Shaping a minibinder against a NIPSNAP domain

The target is a NIPSNAP domain-containing protein from Pseudomonadota, possibly just one domain of it. Its site combines a helical face, bearing both hydrophobic and charged side chains, with neighbouring strands.

Target sequence: MIVEQRTYTLHPGNIPSFMALYQNEGLPIQRQYLKRMLGYYMSEIGELNQLIHLWGYNSFEERLEVRQLMRDDPAFQVYWQKVQPLIQHQKTCILLPAPVFRQRLDTFVEVIDASQS

The starting binder, 94 residues long: HLDPEAMSSEELKERIRQLRRGSGEIARIAASLSGDLGAKAQEHAAHMRKSFEIFQRLERAGKNIAHEDLVLLVQRLMRAEERIRELAAEAARQ

The two are predicted to dock like this:
Amino acid sequence: MIVEQRTYTLHPGNIPSFMALYQNEGLPIQRQYLKRMLGYYMSEIGELNQLIHLWGYNSFEERLEVRQLMRDDPAFQVYWQKVQPLIQHQKTCILLPAPVFRQRLDTFVEVIDASQS
Amino acid sequence: HLDPEAMSSEELKERIRQLRRGSGEIARIAASLSGDLGAKAQEHAAHMRKSFEIFQRLERAGKNIAHEDLVLLVQRLMRAEERIRELAAEAARQ
Repeated sequence: MIVEQRTYTLHPGNIPSFMALYQNEGLPIQRQYLKRMLGYYMSEIGELNQLIHLWGYNSFEERLEVRQLMRDDPAFQVYWQKVQPLIQHQKTCILLPAPVFRQRLDTFVEVIDASQS
Repeated sequence: HLDPEAMSSEELKERIRQLRRGSGEIARIAASLSGDLGAKAQEHAAHMRKSFEIFQRLERAGKNIAHEDLVLLVQRLMRAEERIRELAAEAARQ
């Protein structure tokens, strides 16, 4: 299993607007494609105006395929056009679970997978 | 330049095609290794093959592949090639 960390730096003041659009429009579409949200955080202290969110996939190749399917969805494209102007820049990287955390992560993923039946 | 993040989408696609053309040599290196080092190298080679297949399928379908995905693909492929060469160098020291 791999973990993708996505960091969006928003223009100042746009976290509430982004989160409202995400909750009401983006998330219902996204959860049809991305099954394992491992975390989703808003910056509070330090480097501000950031959303940091973590996604689990079985492989890097699965990540490529499912995100391409999501981006090809016209409903997602409409949503993305609304939020894209709120984003100053974005960064992504691919992580492996550290061995010390692996068992706890696997347990969490089992709960997530079971809830989506 | 060789930094994937500084390249355009078209430059990245051409880099992926170049990496695919060179992948036969990398696959032969991986196949030449035995034991645990060979198993690890073959796993990296299998991931490279799957990444090339996904890229080819998307291109044939005329899909607009996101720039960030092209960057990740190039980085993934270059890293897998590097890992196979490292395993080969380790095997030569044993």

Every structure and binding outcome here is computed, and none is measured. Each variant is compared with the baseline, the best design so far, which stays unless a replacement is named. Substituted residues belong to the binder, and the partners they touch belong to the target.

1. What happens with E68L and L72Y? Binder E68 forms salt bridges with target R6 and R63, hydrogen-bonds to Q90, touches T92 and lies near the like-charged E4; binder L72 rests against F60, T92 and I94. The pair is predicted to be very harmful. No reliable bound arrangement emerges, perhaps because tyrosine crowds the leucine's niche.

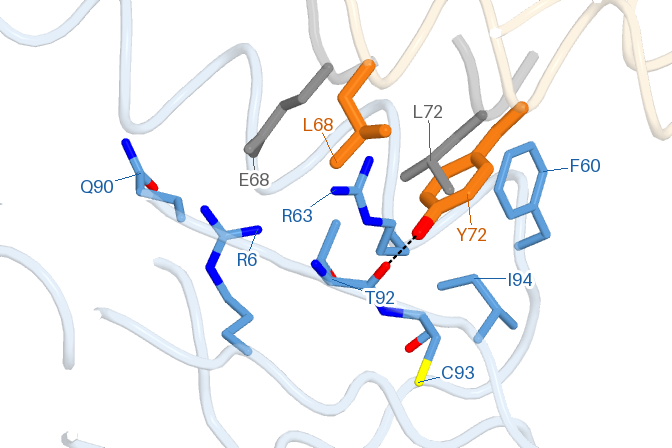
L72Y and E68L near target R6, F60, R63 and I94, with old side chains gray, new ones orange and target residues blue. Each close-up shows one of several predicted models, with close polar atoms joined by dashes; a bond that most other predictions lack is treated as absent in the text.

2. How do L58Q and E68K fare, with L58 touching target Q68 and E68 paired with arginines? They are expected to hurt badly. Q58 still reaches Q68 and K68 bonds to Q90, but the salt bridges vanish and lysine sits near R6, which probably repels it.

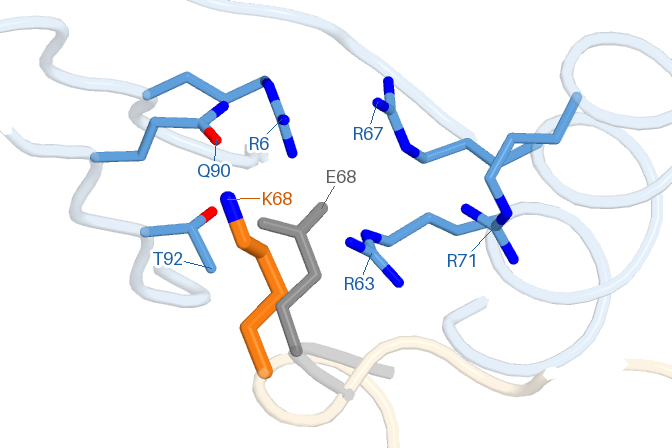
E68K among target R6, R63 and Q90.

3. What about D69S and L72P? D69 bridges target R63 and R71 and touches L64, while L72 covers the F60 patch. Great harm is predicted, and the binder cannot be placed with confidence. Proline may disrupt the third helix, and serine has no charge to offer the arginines.

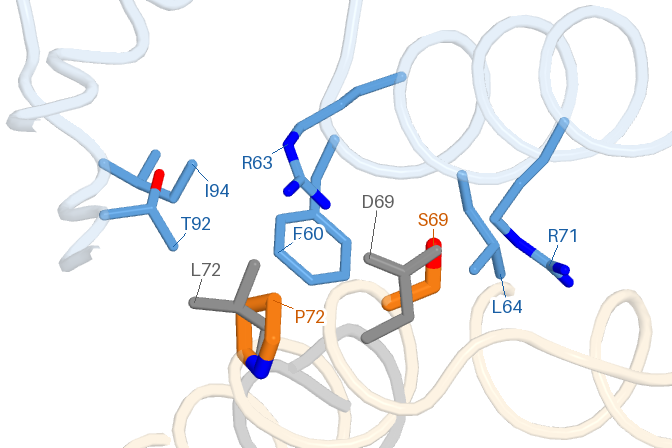
L72P and D69S beside target F60, R63 and R71.

4. Suppose S51K replaces the serine bonded to target E61, and D69E lengthens the acid facing R63 and R71? This is expected to hurt severely. The model finds no convincing complex, so contacts cannot say which substitution is responsible.

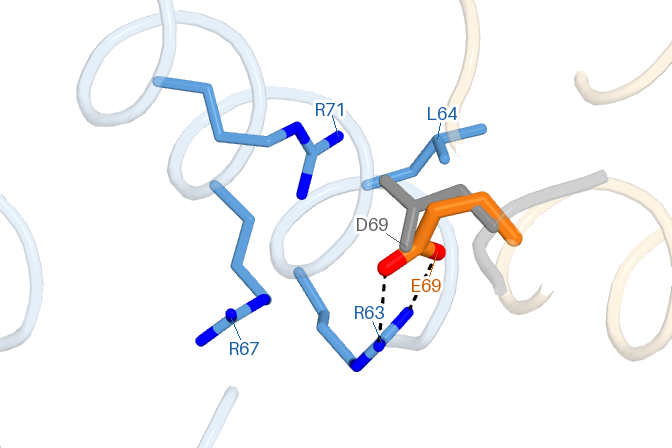
D69E near target R63, L64, R67 and R71.

5. What follows from I54H and L72Q, where I54 lies against target E61, L64 and E65, and L72 against F60, T92 and I94? The variant is predicted to be harmful. H54 keeps only L64, while Q72 gains hydrogen bonds to E4 and R63 and leaves T92. The new bonds may not repay the lost hydrophobic cover.

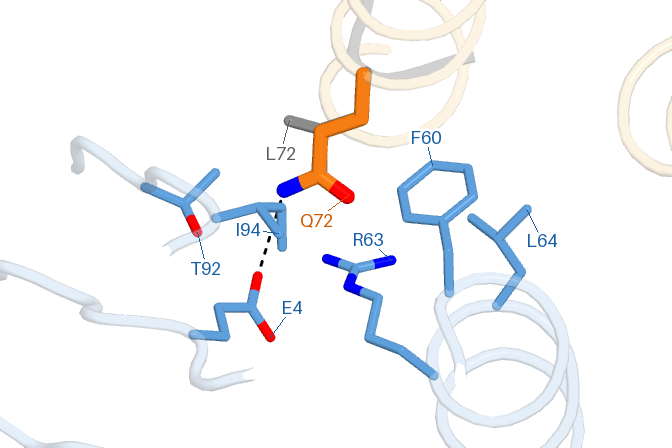
L72Q among target E4, F60, R63 and I94.

6. And K63F with D69E, given that binder K63 pairs with target D72, and D69 with R63 and R71? These are expected to hurt greatly. F63 touches D72 without a salt bridge. E69 keeps its arginines and adds R67 but leaves L64, and binder E68 loses R63. Charge alone seems insufficient; reach may matter too.

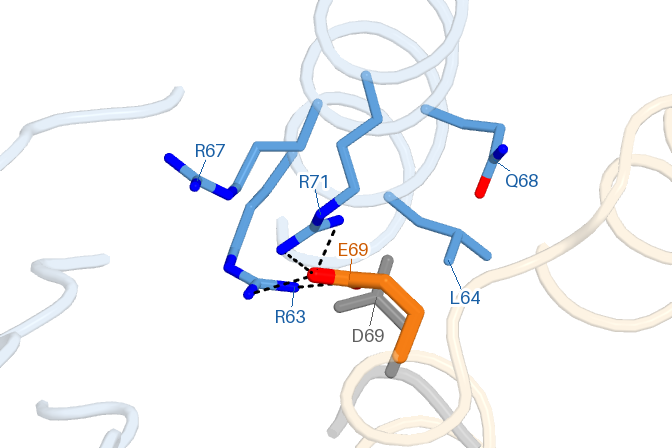
D69E facing target R63, R67 and R71.

7. Now consider L73F and R76I: L73 touches target L64, and R76 lies against F60 while bridging to E61. What results? The combination is predicted to be very harmful. The hydrophobic contacts persist, but both R76's and binder S51's links to E61 disappear, plausibly leaving that acid poorly partnered.

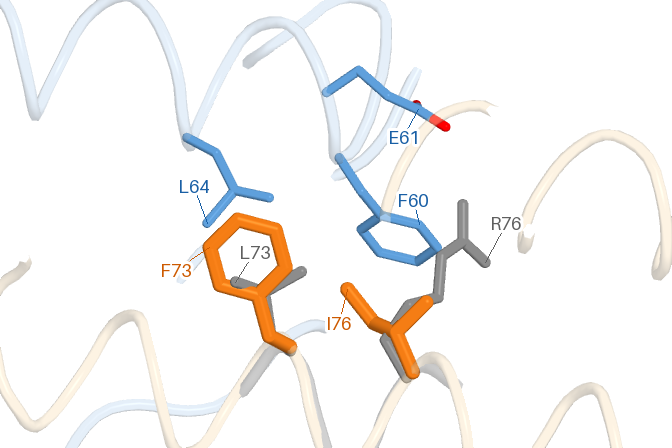
R76I and L73F beside target F60, E61 and L64.

8. What do R28E and L58F do? R28, in the first helix, has no lasting target contact, and L58 touches Q68. Together they are expected to help, and they become the baseline. F58 spans target L64 and Q68, although binder S51 loses its bond to E61. The broader ring may cover the helix better, but R28E could also contribute.

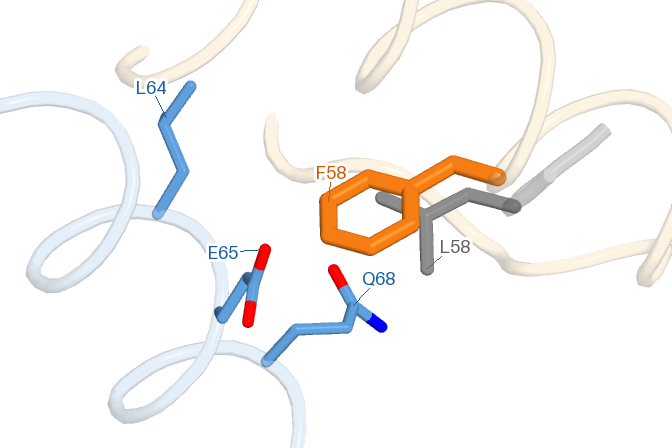
L58F against target L64, E65 and Q68.

9. Where do I54Y and L72H lead, with I54 over target L64 and its acidic neighbours and L72 on the F60 patch? A large, harmful effect is predicted. H72 retains the leucine's partners, but Y54 leaves E61, and binder F58 and L73 both lose L64. The rings may disturb the close fit.

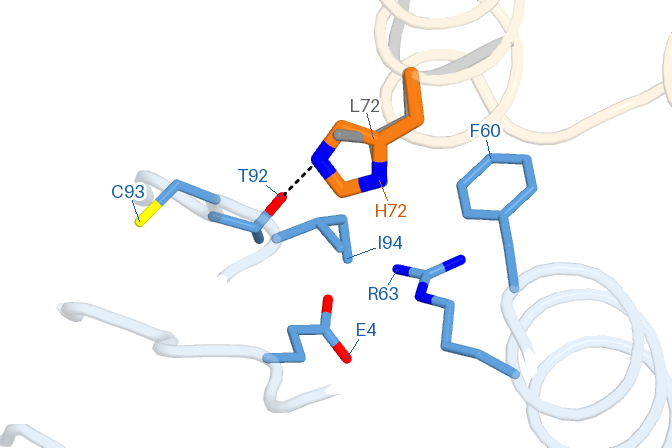
L72H near target F60, T92 and I94.

10. How about F58H and L73F, at positions that both touch target L64, with F58 also meeting Q68? They are expected to hurt considerably. F73 stays on L64, but H58 holds only Q68. A smaller, polar ring is probably a poorer cover, though F73 may share the blame.

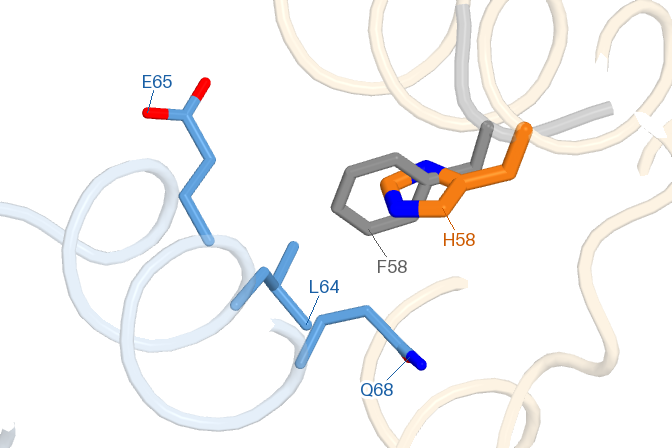
F58H beside target L64, E65 and Q68.

11. What comes of K63Q and L73A? K63 touches target Q68 and pairs with D72, and L73 meets L64. The prediction is strongly harmful. Q63 trades the salt bridge for a hydrogen bond, A73 merely grazes F60, and binder I54 and F58 lose L64. New bonds to E61 apparently cannot compensate.

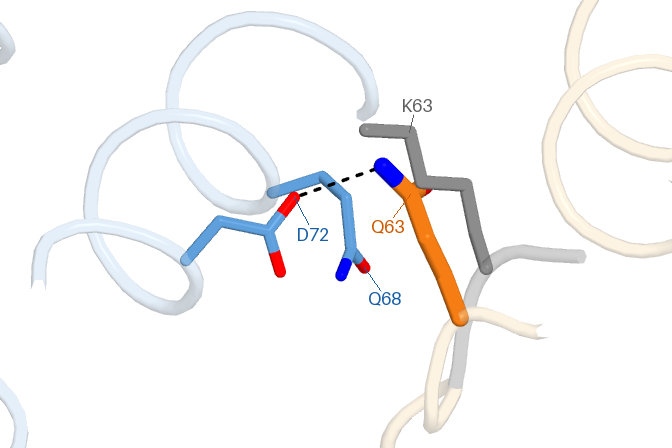
K63Q near target Q68 and D72.

12. What of N64K and R76H, where loop residue N64 only brushes target Q68, and R76 meets F60 and E61? The pair is predicted to be helpful and joins the baseline. K64 makes a backbone hydrogen bond with Q68. H76 keeps F60 and hydrogen-bonds to E61, as binder H47 and S51 now do. This network may outweigh the contacts F58 and L73 lose with target L64, though neither substitution is tested alone.

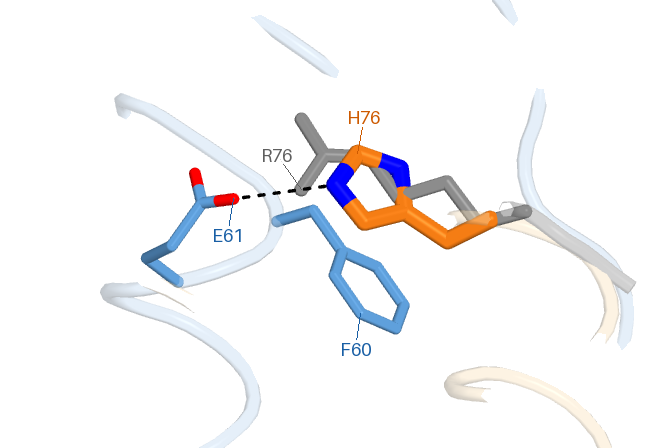
R76H beside target F60 and E61.

13. What is the effect of K50M and A66V, which alter side chains touching target E61 and R71, respectively? They are predicted to be harmless, with no clear gain, and are not kept. Both contacts survive, suggesting that K50 supplies surface more than charge.

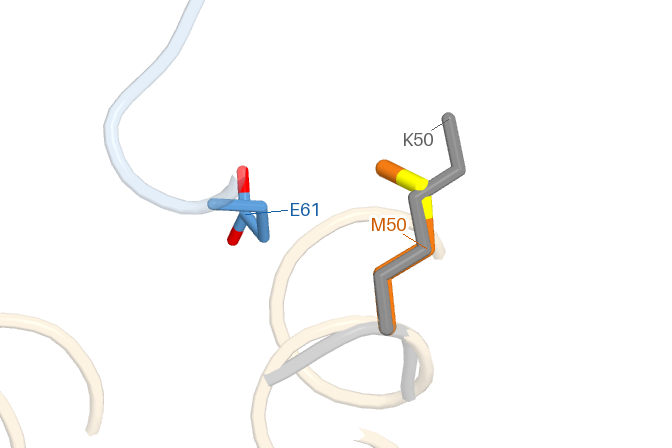
K50M next to target E61.

14. Suppose E68Y and D69W put aromatics in place of the acids paired with target R6, R63 and R71? This is expected to hurt badly. Y68 only skims the arginines, while W69 touches L64 and bonds to its backbone. Bulky, neutral rings seem a poor match for this positive patch.

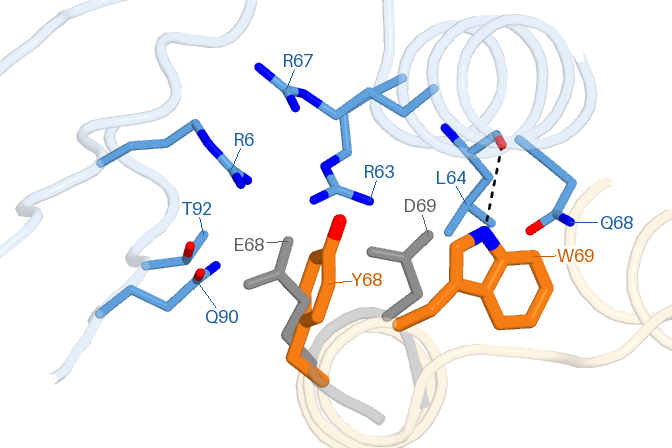
E68Y and D69W among target R6, R63, L64 and R67.

15. How do F58W and H76R compare, when F58 touches target Q68 and H76 meets F60 and E61? They are expected to hurt. W58 adds L64 and R76 restores its salt bridge, but binder H47 and S51 lose E61. Histidine may leave them more room, although the tryptophan could also be responsible.

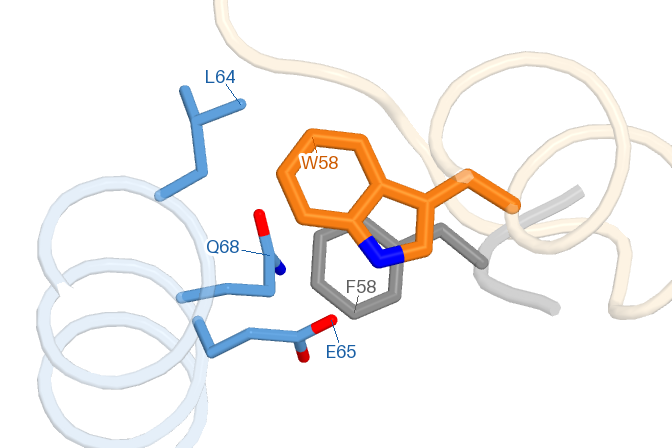
F58W against target L64, E65 and Q68.

16. What happens with K50H and S51N, where K50 touches target E61 and S51 hydrogen-bonds to it? The variant is predicted to be harmful. Both keep E61 and N51 adds F60, yet binder H76 loses its bond to E61 and I54 leaves L64. Crowding is a plausible cause.

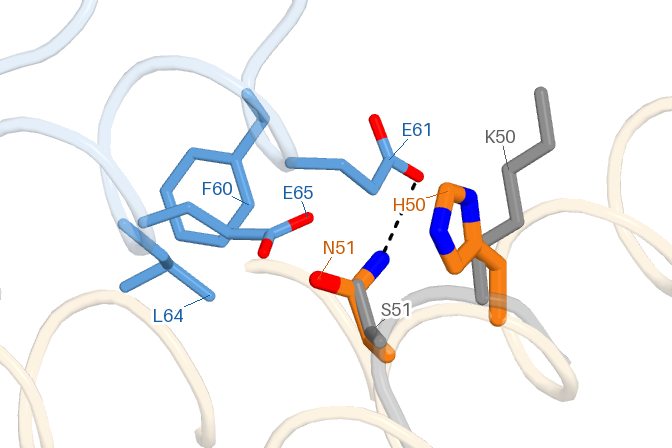
S51N and K50H near target F60 and E61.

17. And A66N with E68T, given that A66 rests on target R71 and E68 engages R6, R63, Q90 and T92? The pair is predicted to be harmless, about level with the baseline, and is not adopted. N66 just brushes R71, and T68 does the same to T92. E68's salt bridges therefore look dispensable here, which the contacts alone do not explain.

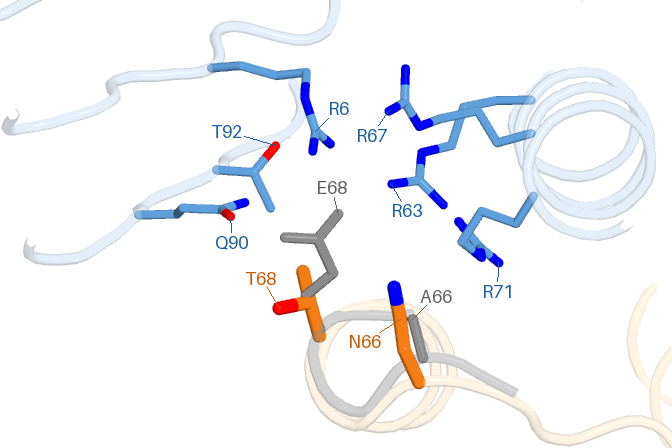
E68T and A66N near target R6, R63, R71 and T92.

18. What about I54V and E68R, changing the isoleucine over target E61, L64 and E65 and the acid beside R6 and R63? They are expected to hurt greatly. V54 loses E61, and R68 touches only T92. Since threonine is tolerated at 68, added bulk or positive charge is a likelier problem there than lost salt bridges.

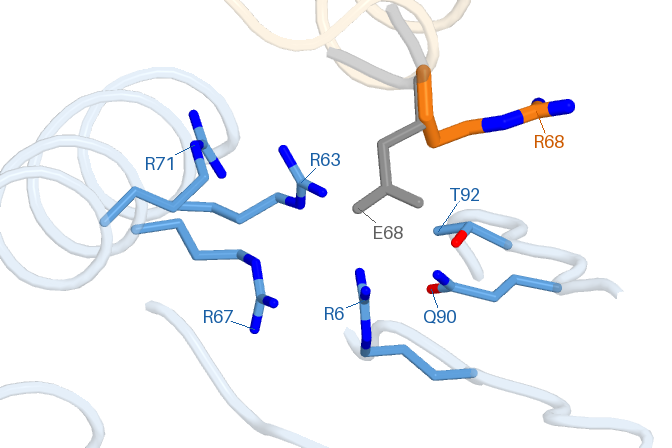
E68R among target R6, R63 and T92.

19. What do I54F and L73A bring, with I54 across the target helix and L73 only lightly meeting F60 and L64? A harmful effect is predicted. F54 leaves E61 and A73 settles against F60, while binder K63 loses its salt bridge to D72 and K64 its bond to Q68. The ring may shift the binder enough to loosen that loop.

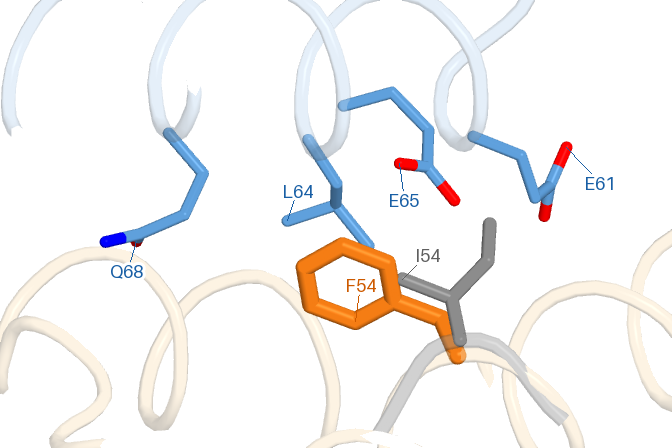
I54F near target E61, L64 and E65.

The best design overall is variant 12, carrying R28E, L58F, N64K and R76H. It is predicted to bind better than the start, with a confidently modelled interface.

Final sequence: HLDPEAMSSEELKERIRQLRRGSGEIAEIAASLSGDLGAKAQEHAAHMRKSFEIFQRFERAGKKIAHEDLVLLVQHLMRAEERIRELAAEAARQ

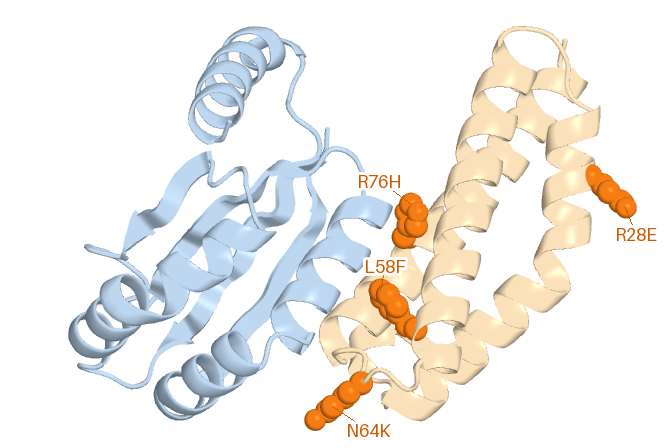
The final complex, with the target pale blue, the binder pale orange and side chains that differ from the start as orange spheres.

What does this target want? Because substitutions come in pairs, the answer is an inference. The predictions favor a hydrophobic centre: binder I54 over target L64, L72 against F60, T92 and I94, and F58 beside Q68. Around it, they favor binder H47, S51 and H76 hydrogen-bonding to target E61, a short acid at 69 for R63 and R71, and positive R57 and K63 for E65 and D72. The binder's loop also holds target Q68 through K64's backbone hydrogen bond.

Binder positions 50 and 66 allow some variety, and 68 accepts glutamate or threonine. The predictions argue against positive or bulky hydrophobic residues at 68, larger side chains at 51, losing the charge at 63, and replacing I54, D69, L72 or L73.